# Nanobody Variants Against the Centrosomal Protein CEP78 of *Paragonimus*

The target is centrosomal protein CEP78 from *Paragonimus*, and the binder is a nanobody (VHH).

Target sequence: MIPTVKQRQNGAVDFKSFYENICALQNVPPLHSVTCHVAVGILDINADRLRITDWDPILKALKINRNLRFVAFRSFAIPSTSKDKNQNFHRRPAPAVLSNGNLLRSLSRTLRCTLRITSALSFLELQNLPLSSVDIACLCAGISKNRTIRHLSFEGSPIGDSGLLDLCQAIRHAPEIATLNLTSCKISPRGVDRLSALIRVSVHQHFFTPIKKMLFYFIVICFRSFHLLNPTILMLR

Starting binder, numbered sequentially like the target: QVQLQESGGGLVQPGGSLRLSCAASGTISNVYIMGWYRQAPGKERELVASIYNKRFRAYAESVEGRFTISRDNVKNTLYLQMNSLKPEDTAMYYCRDQPYESWGQGTQVTVSS

In silico complex, binder last:
Amino acid sequence: MIPTVKQRQNGAVDFKSFYENICALQNVPPLHSVTCHVAVGILDINADRLRITDWDPILKALKINRNLRFVAFRSFAIPSTSKDKNQNFHRRPAPAVLSNGNLLRSLSRTLRCTLRITSALSFLELQNLPLSSVDIACLCAGISKNRTIRHLSFEGSPIGDSGLLDLCQAIRHAPEIATLNLTSCKISPRGVDRLSALIRVSVHQHFFTPIKKMLFYFIVICFRSFHLLNPTILMLR
Amino acid sequence: QVQLQESGGGLVQPGGSLRLSCAASGTISNVYIMGWYRQAPGKERELVASIYNKRFRAYAESVEGRFTISRDNVKNTLYLQMNSLKPEDTAMYYCRDQPYESWGQGTQVTVSS
Repeated sequence: MIPTVKQRQNGAVDFKSFYENICALQNVPPLHSVTCHVAVGILDINADRLRITDWDPILKALKINRNLRFVAFRSFAIPSTSKDKNQNFHRRPAPAVLSNGNLLRSLSRTLRCTLRITSALSFLELQNLPLSSVDIACLCAGISKNRTIRHLSFEGSPIGDSGLLDLCQAIRHAPEIATLNLTSCKISPRGVDRLSALIRVSVHQHFFTPIKKMLFYFIVICFRSFHLLNPTILMLR
Repeated sequence: QVQLQESGGGLVQPGGSLRLSCAASGTISNVYIMGWYRQAPGKERELVASIYNKRFRAYAESVEGRFTISRDNVKNTLYLQMNSLKPEDTAMYYCRDQPYESWGQGTQVTVSS
């Protein structure tokens, strides 16, 4: 069953009610962990605790939402190591988000839509998620059209050198971004060299603000230092 | 066993102020949203304020501008500063670390003349 136009219009400003309605339509129990902070505009999801069937109601409600102020999806699962052989591996199945790239693709496409329509979203964090280069490009398409984000974090997500370039291109068009956290994003010195070339080309295009120019210079300085191969939060002021 | 202990409630006149504290017996994680909730007699618990890290704070419309949520990272203690209190703010106040479903005993705030 498909929500009516009026249900979707109401859902754009009432995440909880729309989410719960979709859960009822799909016969999926709504999760308190999803709704516990939405009354104050916060959606903060521990993806490790979501089953595959939990995702679609969250994503459908998020896709059309215009007034959430804070959105985060996070994983805390420890990556598989040689120590896994000494643990009770039969007792602890891997979270679906770590093994199912379709979930992350759906999240990325959803957020692309949300970023384009939101009037309130100022904080976005995607922490420790194995986002692919296609997922990052999809997110960057949304970021480049967004006018509300002030704080953006990919902490612990391995966006890589190609992701860095896509992100920096997208941020040029995002007027409100003031904070960028790329801590532990698997960015190499070679990625920093490519960013330096991007900065030189972009000076002539009038899409730079002084704040965006400072952000790019701080990224280059942080990564070219041998002591900052995994940079932390870059604050513009 | 991690326990949350609320304190600082009491009886206050309209327009007065109180500061609530929430102390944890263990470390409060910086990666989770923490919140203050309240429950008035005969009503359901409602979220009042939330905080993530040092920089993001959000409030219910009924308390915005009057209440301030904060935390002390050294003491792992969450605070709610309540100013310009109204009779409608009378409730049992609870703090909570997101969805691990641990509720403290709460602290009573009563606003009456």

Every structure and every outcome described here is computed by a model; none has been measured in an experiment.

## 1. p.Tyr100Thr

This variant changes Tyr100, in the binder's CDR3 loop, to threonine. It falls far behind in the prediction, and the starting design stays the template. In the template, Tyr100 lies against target Arg49. With threonine, the model no longer settles on a reliable placement. A likely reason is that threonine is too small to replace the broad aromatic ring beside the arginine.

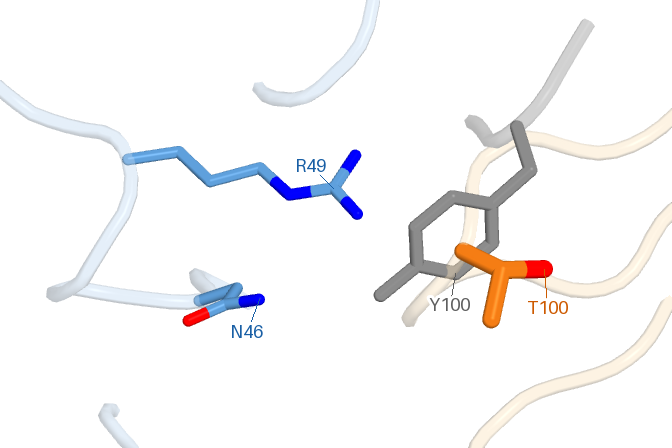
Close-up of p.Tyr100Thr near target Asn46 and Arg49, with the old side chain in gray, the new one in orange and the target's residues in blue. The close-ups each come from a single predicted structure, whose polar contacts are dashed; some don't hold up in repeat predictions, and the text doesn't count them.

## 2. p.Tyr100Asp

The same CDR3 tyrosine becomes aspartate. Computed binding goes down sharply, so the template is unchanged. Tyr100's packing against target Arg49 is again replaced by an uncertain placement. Aspartate carries a charge opposite to arginine's, but that attraction apparently does not make up for the lost aromatic surface.

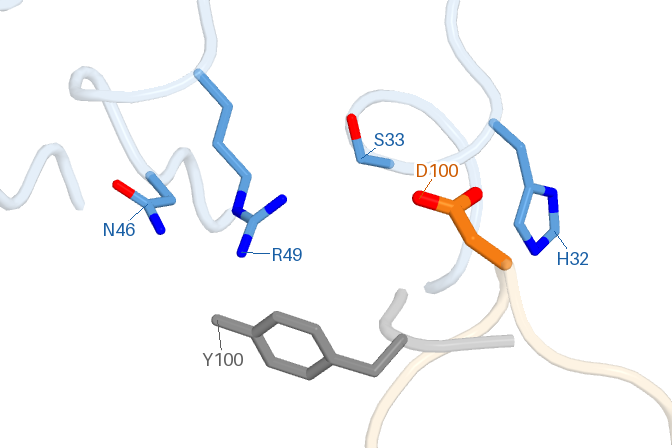
Close-up of p.Tyr100Asp, laid onto the earlier design's pose, with target His32, Ser33, Asn46 and Arg49.

## 3. p.Ile33Leu + p.Arg55Leu + p.Phe56Tyr

One change falls in CDR1 (position 33) and two in CDR2 (55 and 56). The variant comes out ahead in the prediction and becomes the template. Leu33 keeps the packing of Ile33 on target His37, Ile42 and Asp44 but loses Phe70. Arg55 packed on target Met235, whereas Leu55 only grazes Ile233. Tyr56 still covers Ile42, Phe70 and Phe123, giving up Arg69, and Tyr100 loses its contact with Arg49. The contacts listed shrink overall, so they do not explain the gain, and the three changes cannot be separated.

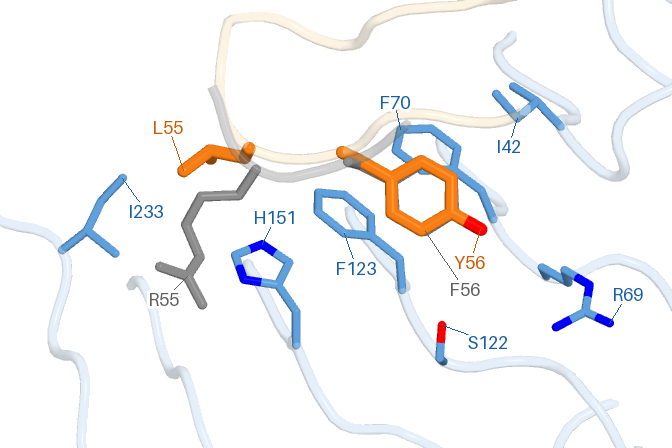
Close-up of p.Phe56Tyr and p.Arg55Leu with target Ile42, Arg69, Phe70, Ser122, Phe123, His151 and Ile233.

## 4. p.Tyr52Ser

Here Tyr52 of CDR2 is cut back to serine. The variant comes out behind in the prediction, and the template is kept. Tyr52 packs on target Phe70, Arg74 and Phe123 and hydrogen-bonds to Arg74 and Glu125. Ser52 retains only a marginal touch on Phe70, and the whole binding pose shifts. Serine is probably too small to span both the nonpolar and the charged residues that tyrosine reaches.

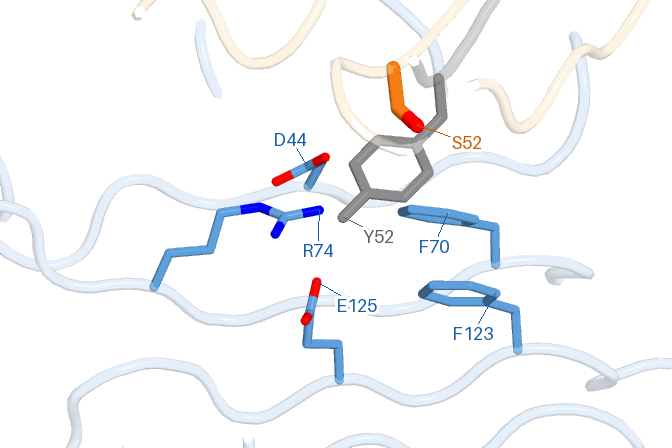
Close-up of p.Tyr52Ser with target Asp44, Phe70, Arg74, Phe123 and Glu125.

## 5. p.Leu55Arg + p.Ala58Ile + p.Pro99Gly

Two CDR2 residues and one in CDR3 change together. The combination is predicted to be strongly harmful, and the template stays. Before the changes, Leu55 grazes target Ile233, Ala58 packs on Val40, and Pro99 packs on Ser33 and Cys36. None of the replacements is placed with confidence. Extra bulk at 58 or a missing side chain at 99 could each contribute, but the trial does not show which change does the damage.

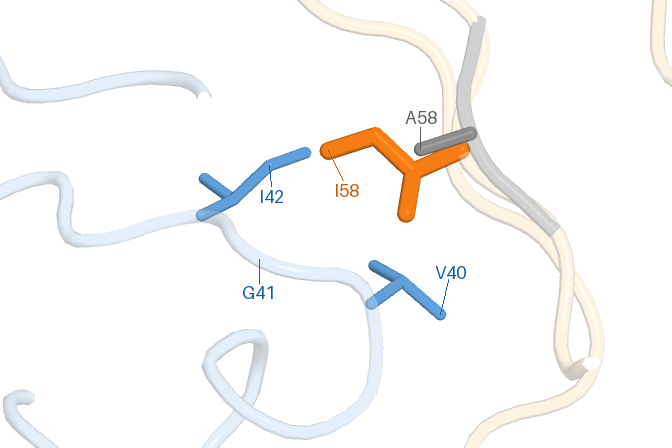
Close-up of p.Ala58Ile, laid onto the earlier design's pose, with target Val40, Gly41 and Ile42.

## 6. p.Tyr32Glu + p.Leu33Val + p.Tyr59Glu

Two neighbors in CDR1 change along with Tyr59 in CDR2. Predicted affinity increases, and this variant is the new template. Glu32 keeps the packing of Tyr32 on target Phe76 and adds a hydrogen bond to Asn46. Val33 holds His37, Ile42 and Asp44, reaches Phe70, and forms backbone hydrogen bonds to His37 and Asp44. Residue 59 makes only slight contact with Val40 before and after. Elsewhere, Val31 gains a backbone hydrogen bond to Arg74 and packing on Phe76, and Ser50 packs on His37. The fuller set of contacts fits the gain, though no single change can claim it.

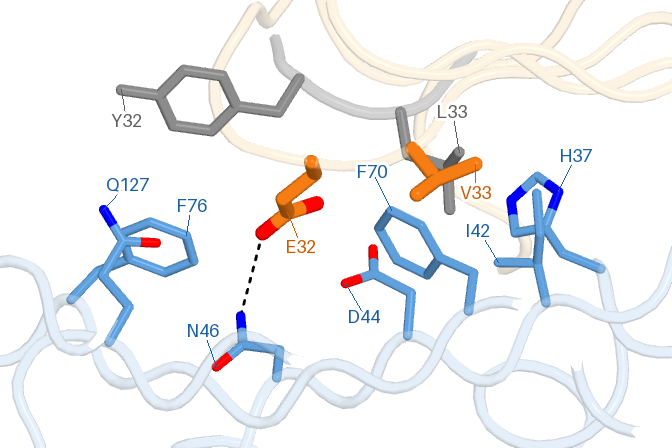
Close-up of p.Leu33Val and p.Tyr32Glu with target His37, Ile42, Asp44, Asn46, Phe70, Phe76 and Gln127.

## 7. p.Pro99Val

Pro99 in CDR3 is replaced by valine. Computed binding goes down by a large margin, leaving the template in place. Pro99 packs on target His32, Ser33 and Cys36, while Val99 has no dependable position. Valine is also small and nonpolar, so the contacts alone do not account for so large a drop.

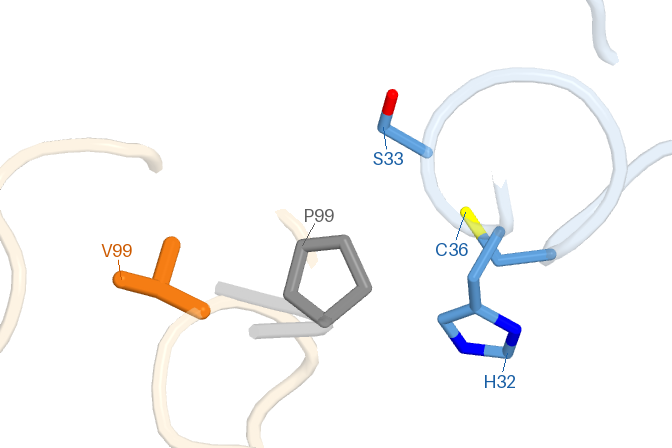
Close-up of p.Pro99Val with target His32, Ser33 and Cys36.

## 8. p.Glu32Asn + p.Tyr52Gln + p.Ala58Tyr

This variant alters one CDR1 and two CDR2 residues. It lands far behind in the prediction, and the template does not change. The template's Glu32 hydrogen-bonds to target Asn46 and packs on Phe76; Tyr52 covers Phe70, Arg74, Phe123 and Glu125, with hydrogen bonds to Arg74 and Glu125; Ala58 sits on Val40. All three replacements are modelled without confidence. Glutamine lacks tyrosine's aromatic ring and Tyr58 is much larger than alanine, so either may hurt, but the effects are not isolated.

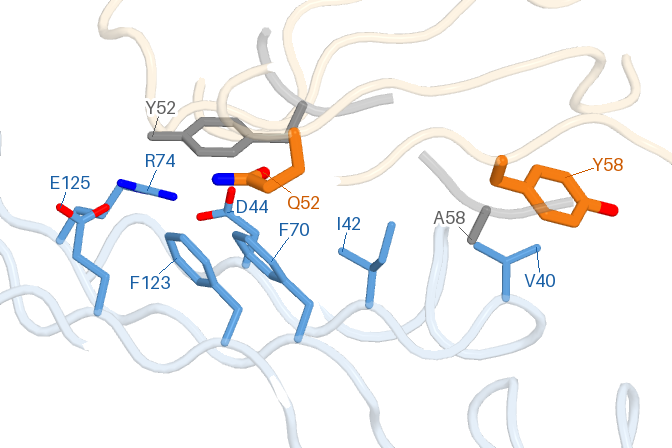
Close-up of p.Tyr52Gln and p.Ala58Tyr with target Val40, Ile42, Asp44, Phe70, Arg74, Phe123 and Glu125.

## 9. p.Ser50His

Ser50, in CDR2, becomes histidine. The change is predicted to be very harmful, and the template is retained. Ser50 both hydrogen-bonds to and packs on target His37. The model cannot place His50 reliably. Histidine can also form hydrogen bonds, so its greater size is the likelier problem at this position.

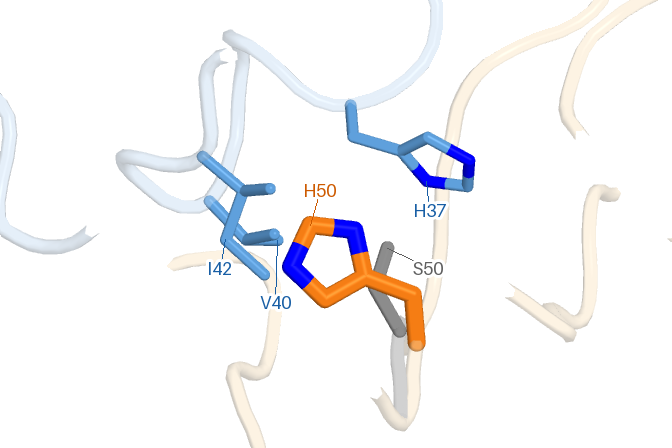
Close-up of p.Ser50His, laid onto the earlier design's pose, with target His37, Val40 and Ile42.

## 10. p.Tyr56Asn

Tyr56 of CDR2 is changed to asparagine. Predicted affinity decreases greatly, so the template carries on as before. Tyr56 packs on target Ile42, Phe70 and Phe123, a largely nonpolar group. Asn56 finds no trustworthy placement there, plausibly because it is smaller, more polar and has no aromatic ring.

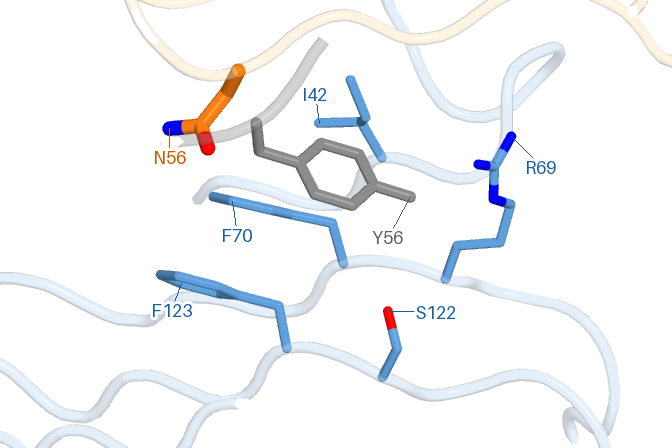
Close-up of p.Tyr56Asn with target Ile42, Arg69, Phe70, Ser122 and Phe123.

## 11. p.Glu32Ser

Glu32 in CDR1 is shortened to serine. The variant comes out ahead in the prediction and takes over as the template. This happens even though the hydrogen bond from Glu32 to target Asn46 and its packing on Phe76 both disappear, leaving Ser32 with a faint touch on Asp44. The contacts do not explain the improvement; they suggest only that those made by Glu32 are dispensable.

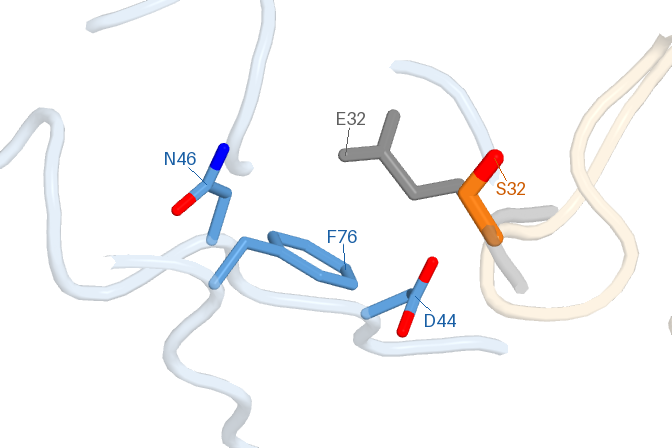
Close-up of p.Glu32Ser with target Asp44, Asn46 and Phe76.

## 12. p.Met34His + p.Ala58Leu + p.Tyr100Trp

The changes fall in CDR1, CDR2 and CDR3, one in each. Together they are predicted to be severely harmful, and the template holds. Met34 has only light contact with target His37, Ala58 packs on Val40, and Tyr100 packs on Arg49. None of the new side chains is positioned with confidence. Leucine adds bulk at 58 and tryptophan adds it at 100, but the trial cannot assign the loss to either.

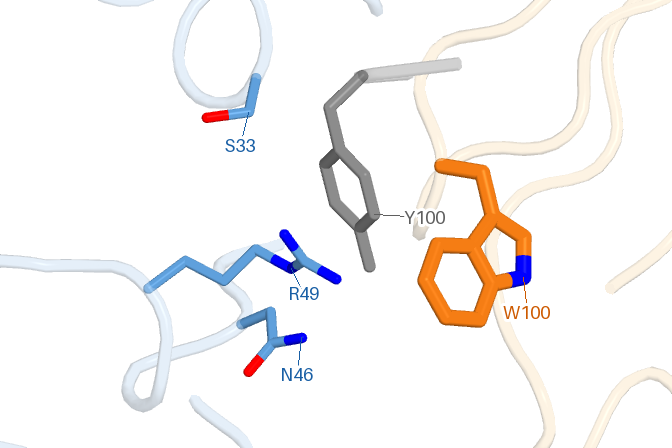
Close-up of p.Tyr100Trp, laid onto the earlier design's pose, with target Ser33, Asn46 and Arg49.

## 13. p.Leu55Ala + p.Tyr56Trp + p.Tyr100Phe

Two adjacent CDR2 residues change together with Tyr100 of CDR3. Computed binding goes down heavily, and the template remains. Leu55 loses its packing on target Phe123 when cut to alanine, and Phe100 no longer holds Arg49. Trp56 leaves Ile42 but packs on Arg69, Phe70, Ser122, Phe123 and His151, while Gln98 gains a hydrogen bond to the backbone of Ser33. The wider reach of tryptophan evidently does not rescue the combination, whose harmful part stays unidentified.

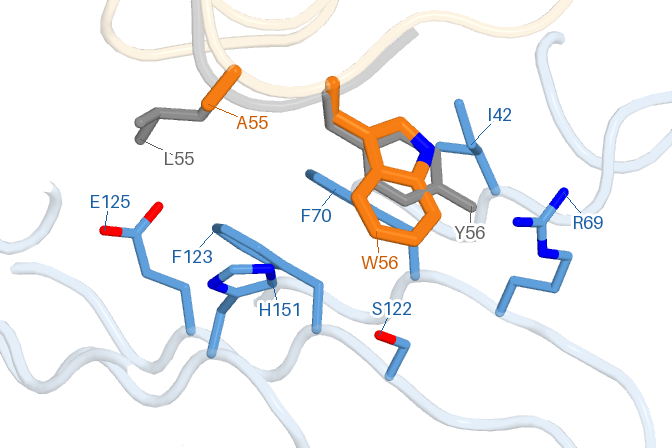
Close-up of p.Tyr56Trp and p.Leu55Ala with target Ile42, Arg69, Phe70, Ser122, Phe123, Glu125 and His151.

## 14. p.Ser32Tyr

Ser32 in CDR1 becomes tyrosine. The change is predicted to be harmless, with computed binding about level, so the template is not replaced. Ser32 barely meets target Asp44, whereas Tyr32 hydrogen-bonds to Asn46 and packs on Asn46 and Phe76. These added contacts bring no predicted benefit, which again suggests that this position contributes little.

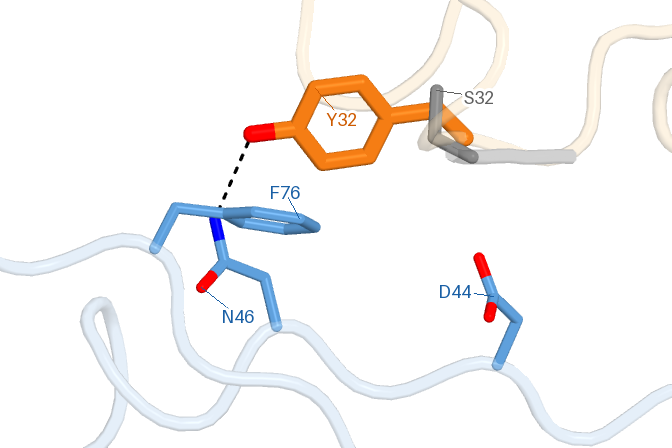
Close-up of p.Ser32Tyr with target Asp44, Asn46 and Phe76.

## 15. p.Pro99Tyr

Pro99 of CDR3 is exchanged for tyrosine. The change is predicted to be helpful, and the variant becomes the template. Pro99's packing on target Ser33 and Cys36 gives way to packing on Phe76 and a backbone hydrogen bond to Arg49. Nearby, Gln98 gains a hydrogen bond to the backbone of Ser33, and Trp103 packs on His32. Tyrosine's aromatic ring probably suits the aromatic surface of Phe76.

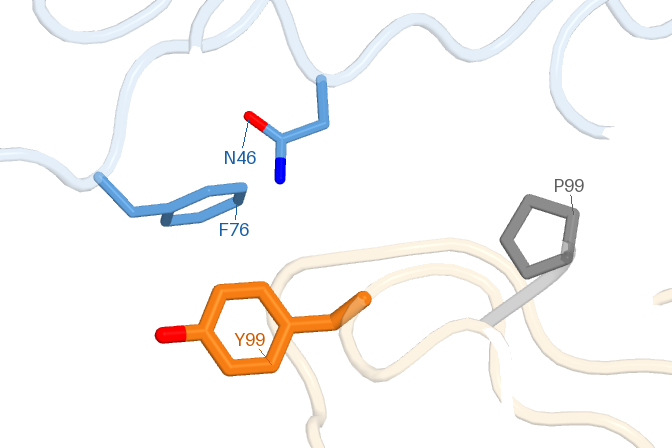
Close-up of p.Pro99Tyr, with the old binder laid onto the new pose, and target Asn46 and Phe76.

## 16. p.Tyr99Lys

The CDR3 residue Tyr99 is now changed to lysine. Predicted affinity is essentially unchanged, and the template stays. Lys99 still packs on target Phe76, but its backbone hydrogen bond goes to Asn46 instead of Arg49. Val33 loses its backbone hydrogen bond to Asp44, and Leu47 its packing on Ala39. Lysine's long carbon chain may stand in for the tyrosine ring against Phe76.

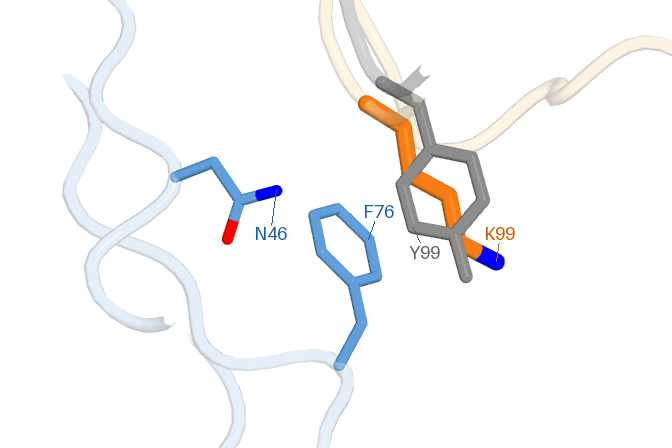
Close-up of p.Tyr99Lys with target Asn46 and Phe76.

## 17. p.Glu101Ile

Glu101, in CDR3, is replaced by isoleucine. The variant drops far behind in the prediction, and the template is kept. Glu101 packs on target Arg49 and forms a salt bridge with it; Ile101 has no lasting contact. Gln98 gains packing on His37, and Tyr99 gains packing on Ser33 and a hydrogen bond to the backbone of Asn46. Against that, Val31 and Val33 lose backbone hydrogen bonds to Arg74 and Asp44, and Tyr37 loses its packing on Cys36. Uncharged isoleucine cannot pair with arginine, which probably accounts for much of the drop.

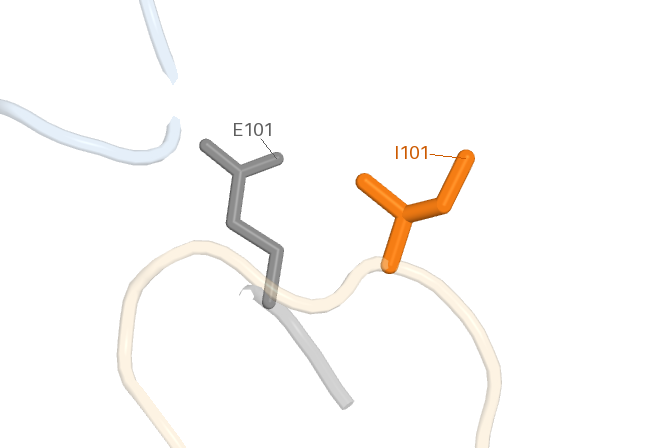
Close-up of p.Glu101Ile, with the old binder laid onto the new pose; no target residue is close enough to be drawn.

## Overall best design

The p.Pro99Tyr variant is the overall best. It is predicted to bind far better than the starting design, and its interface is modelled with confidence.

Best binder sequence: QVQLQESGGGLVQPGGSLRLSCAASGTISNVSVMGWYRQAPGKERELVASIYNKLYRAEAESVEGRFTISRDNVKNTLYLQMNSLKPEDTAMYYCRDQYYESWGQGTQVTVSS

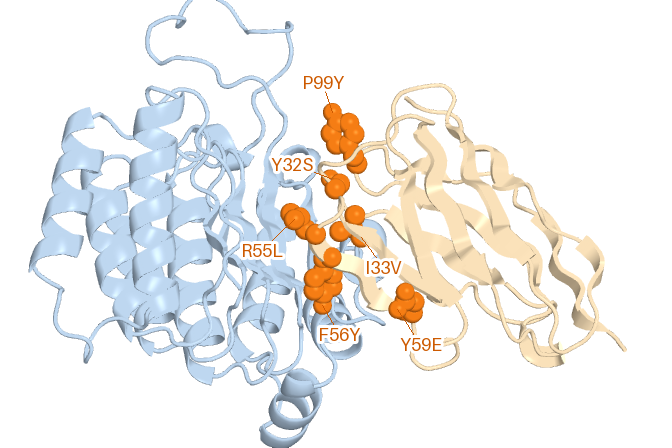
The whole final complex, with the target in pale blue, the binder in pale orange and the side chains that differ from the start as orange spheres.

## What this target wants from a binder

The predictions favor aromatic side chains in CDR2 against the target's nonpolar patch. Tyr52 covers Phe70 and Phe123 while hydrogen-bonding to Arg74 and Glu125; serine there does worse. Tyr56 packs on Ile42, Phe70 and Phe123, and asparagine fails badly. Nearby, small Ser50 suits His37 where histidine does not. Ala58 sits on Val40, and every larger residue tried there belongs to a failing combination, so keeping it small is sensible but unproven.

In CDR3, a negative charge at 101 pairs with target Arg49, and losing it is costly. Tyr100 should stay: threonine and aspartate both fail, although its contact with Arg49 comes and goes between models and is absent from the final one. Position 99 favors tyrosine, tolerates lysine and rejects valine.

Nonpolar residues at 33 and 55 appear in the improved designs, but always alongside other changes, so their own value is uncertain. Position 32 is permissive: serine and tyrosine come out level, and extra contacts there earn nothing. What the predictions advise against is trimming the CDR2 tyrosines, enlarging Ser50, or removing the charge that faces Arg49.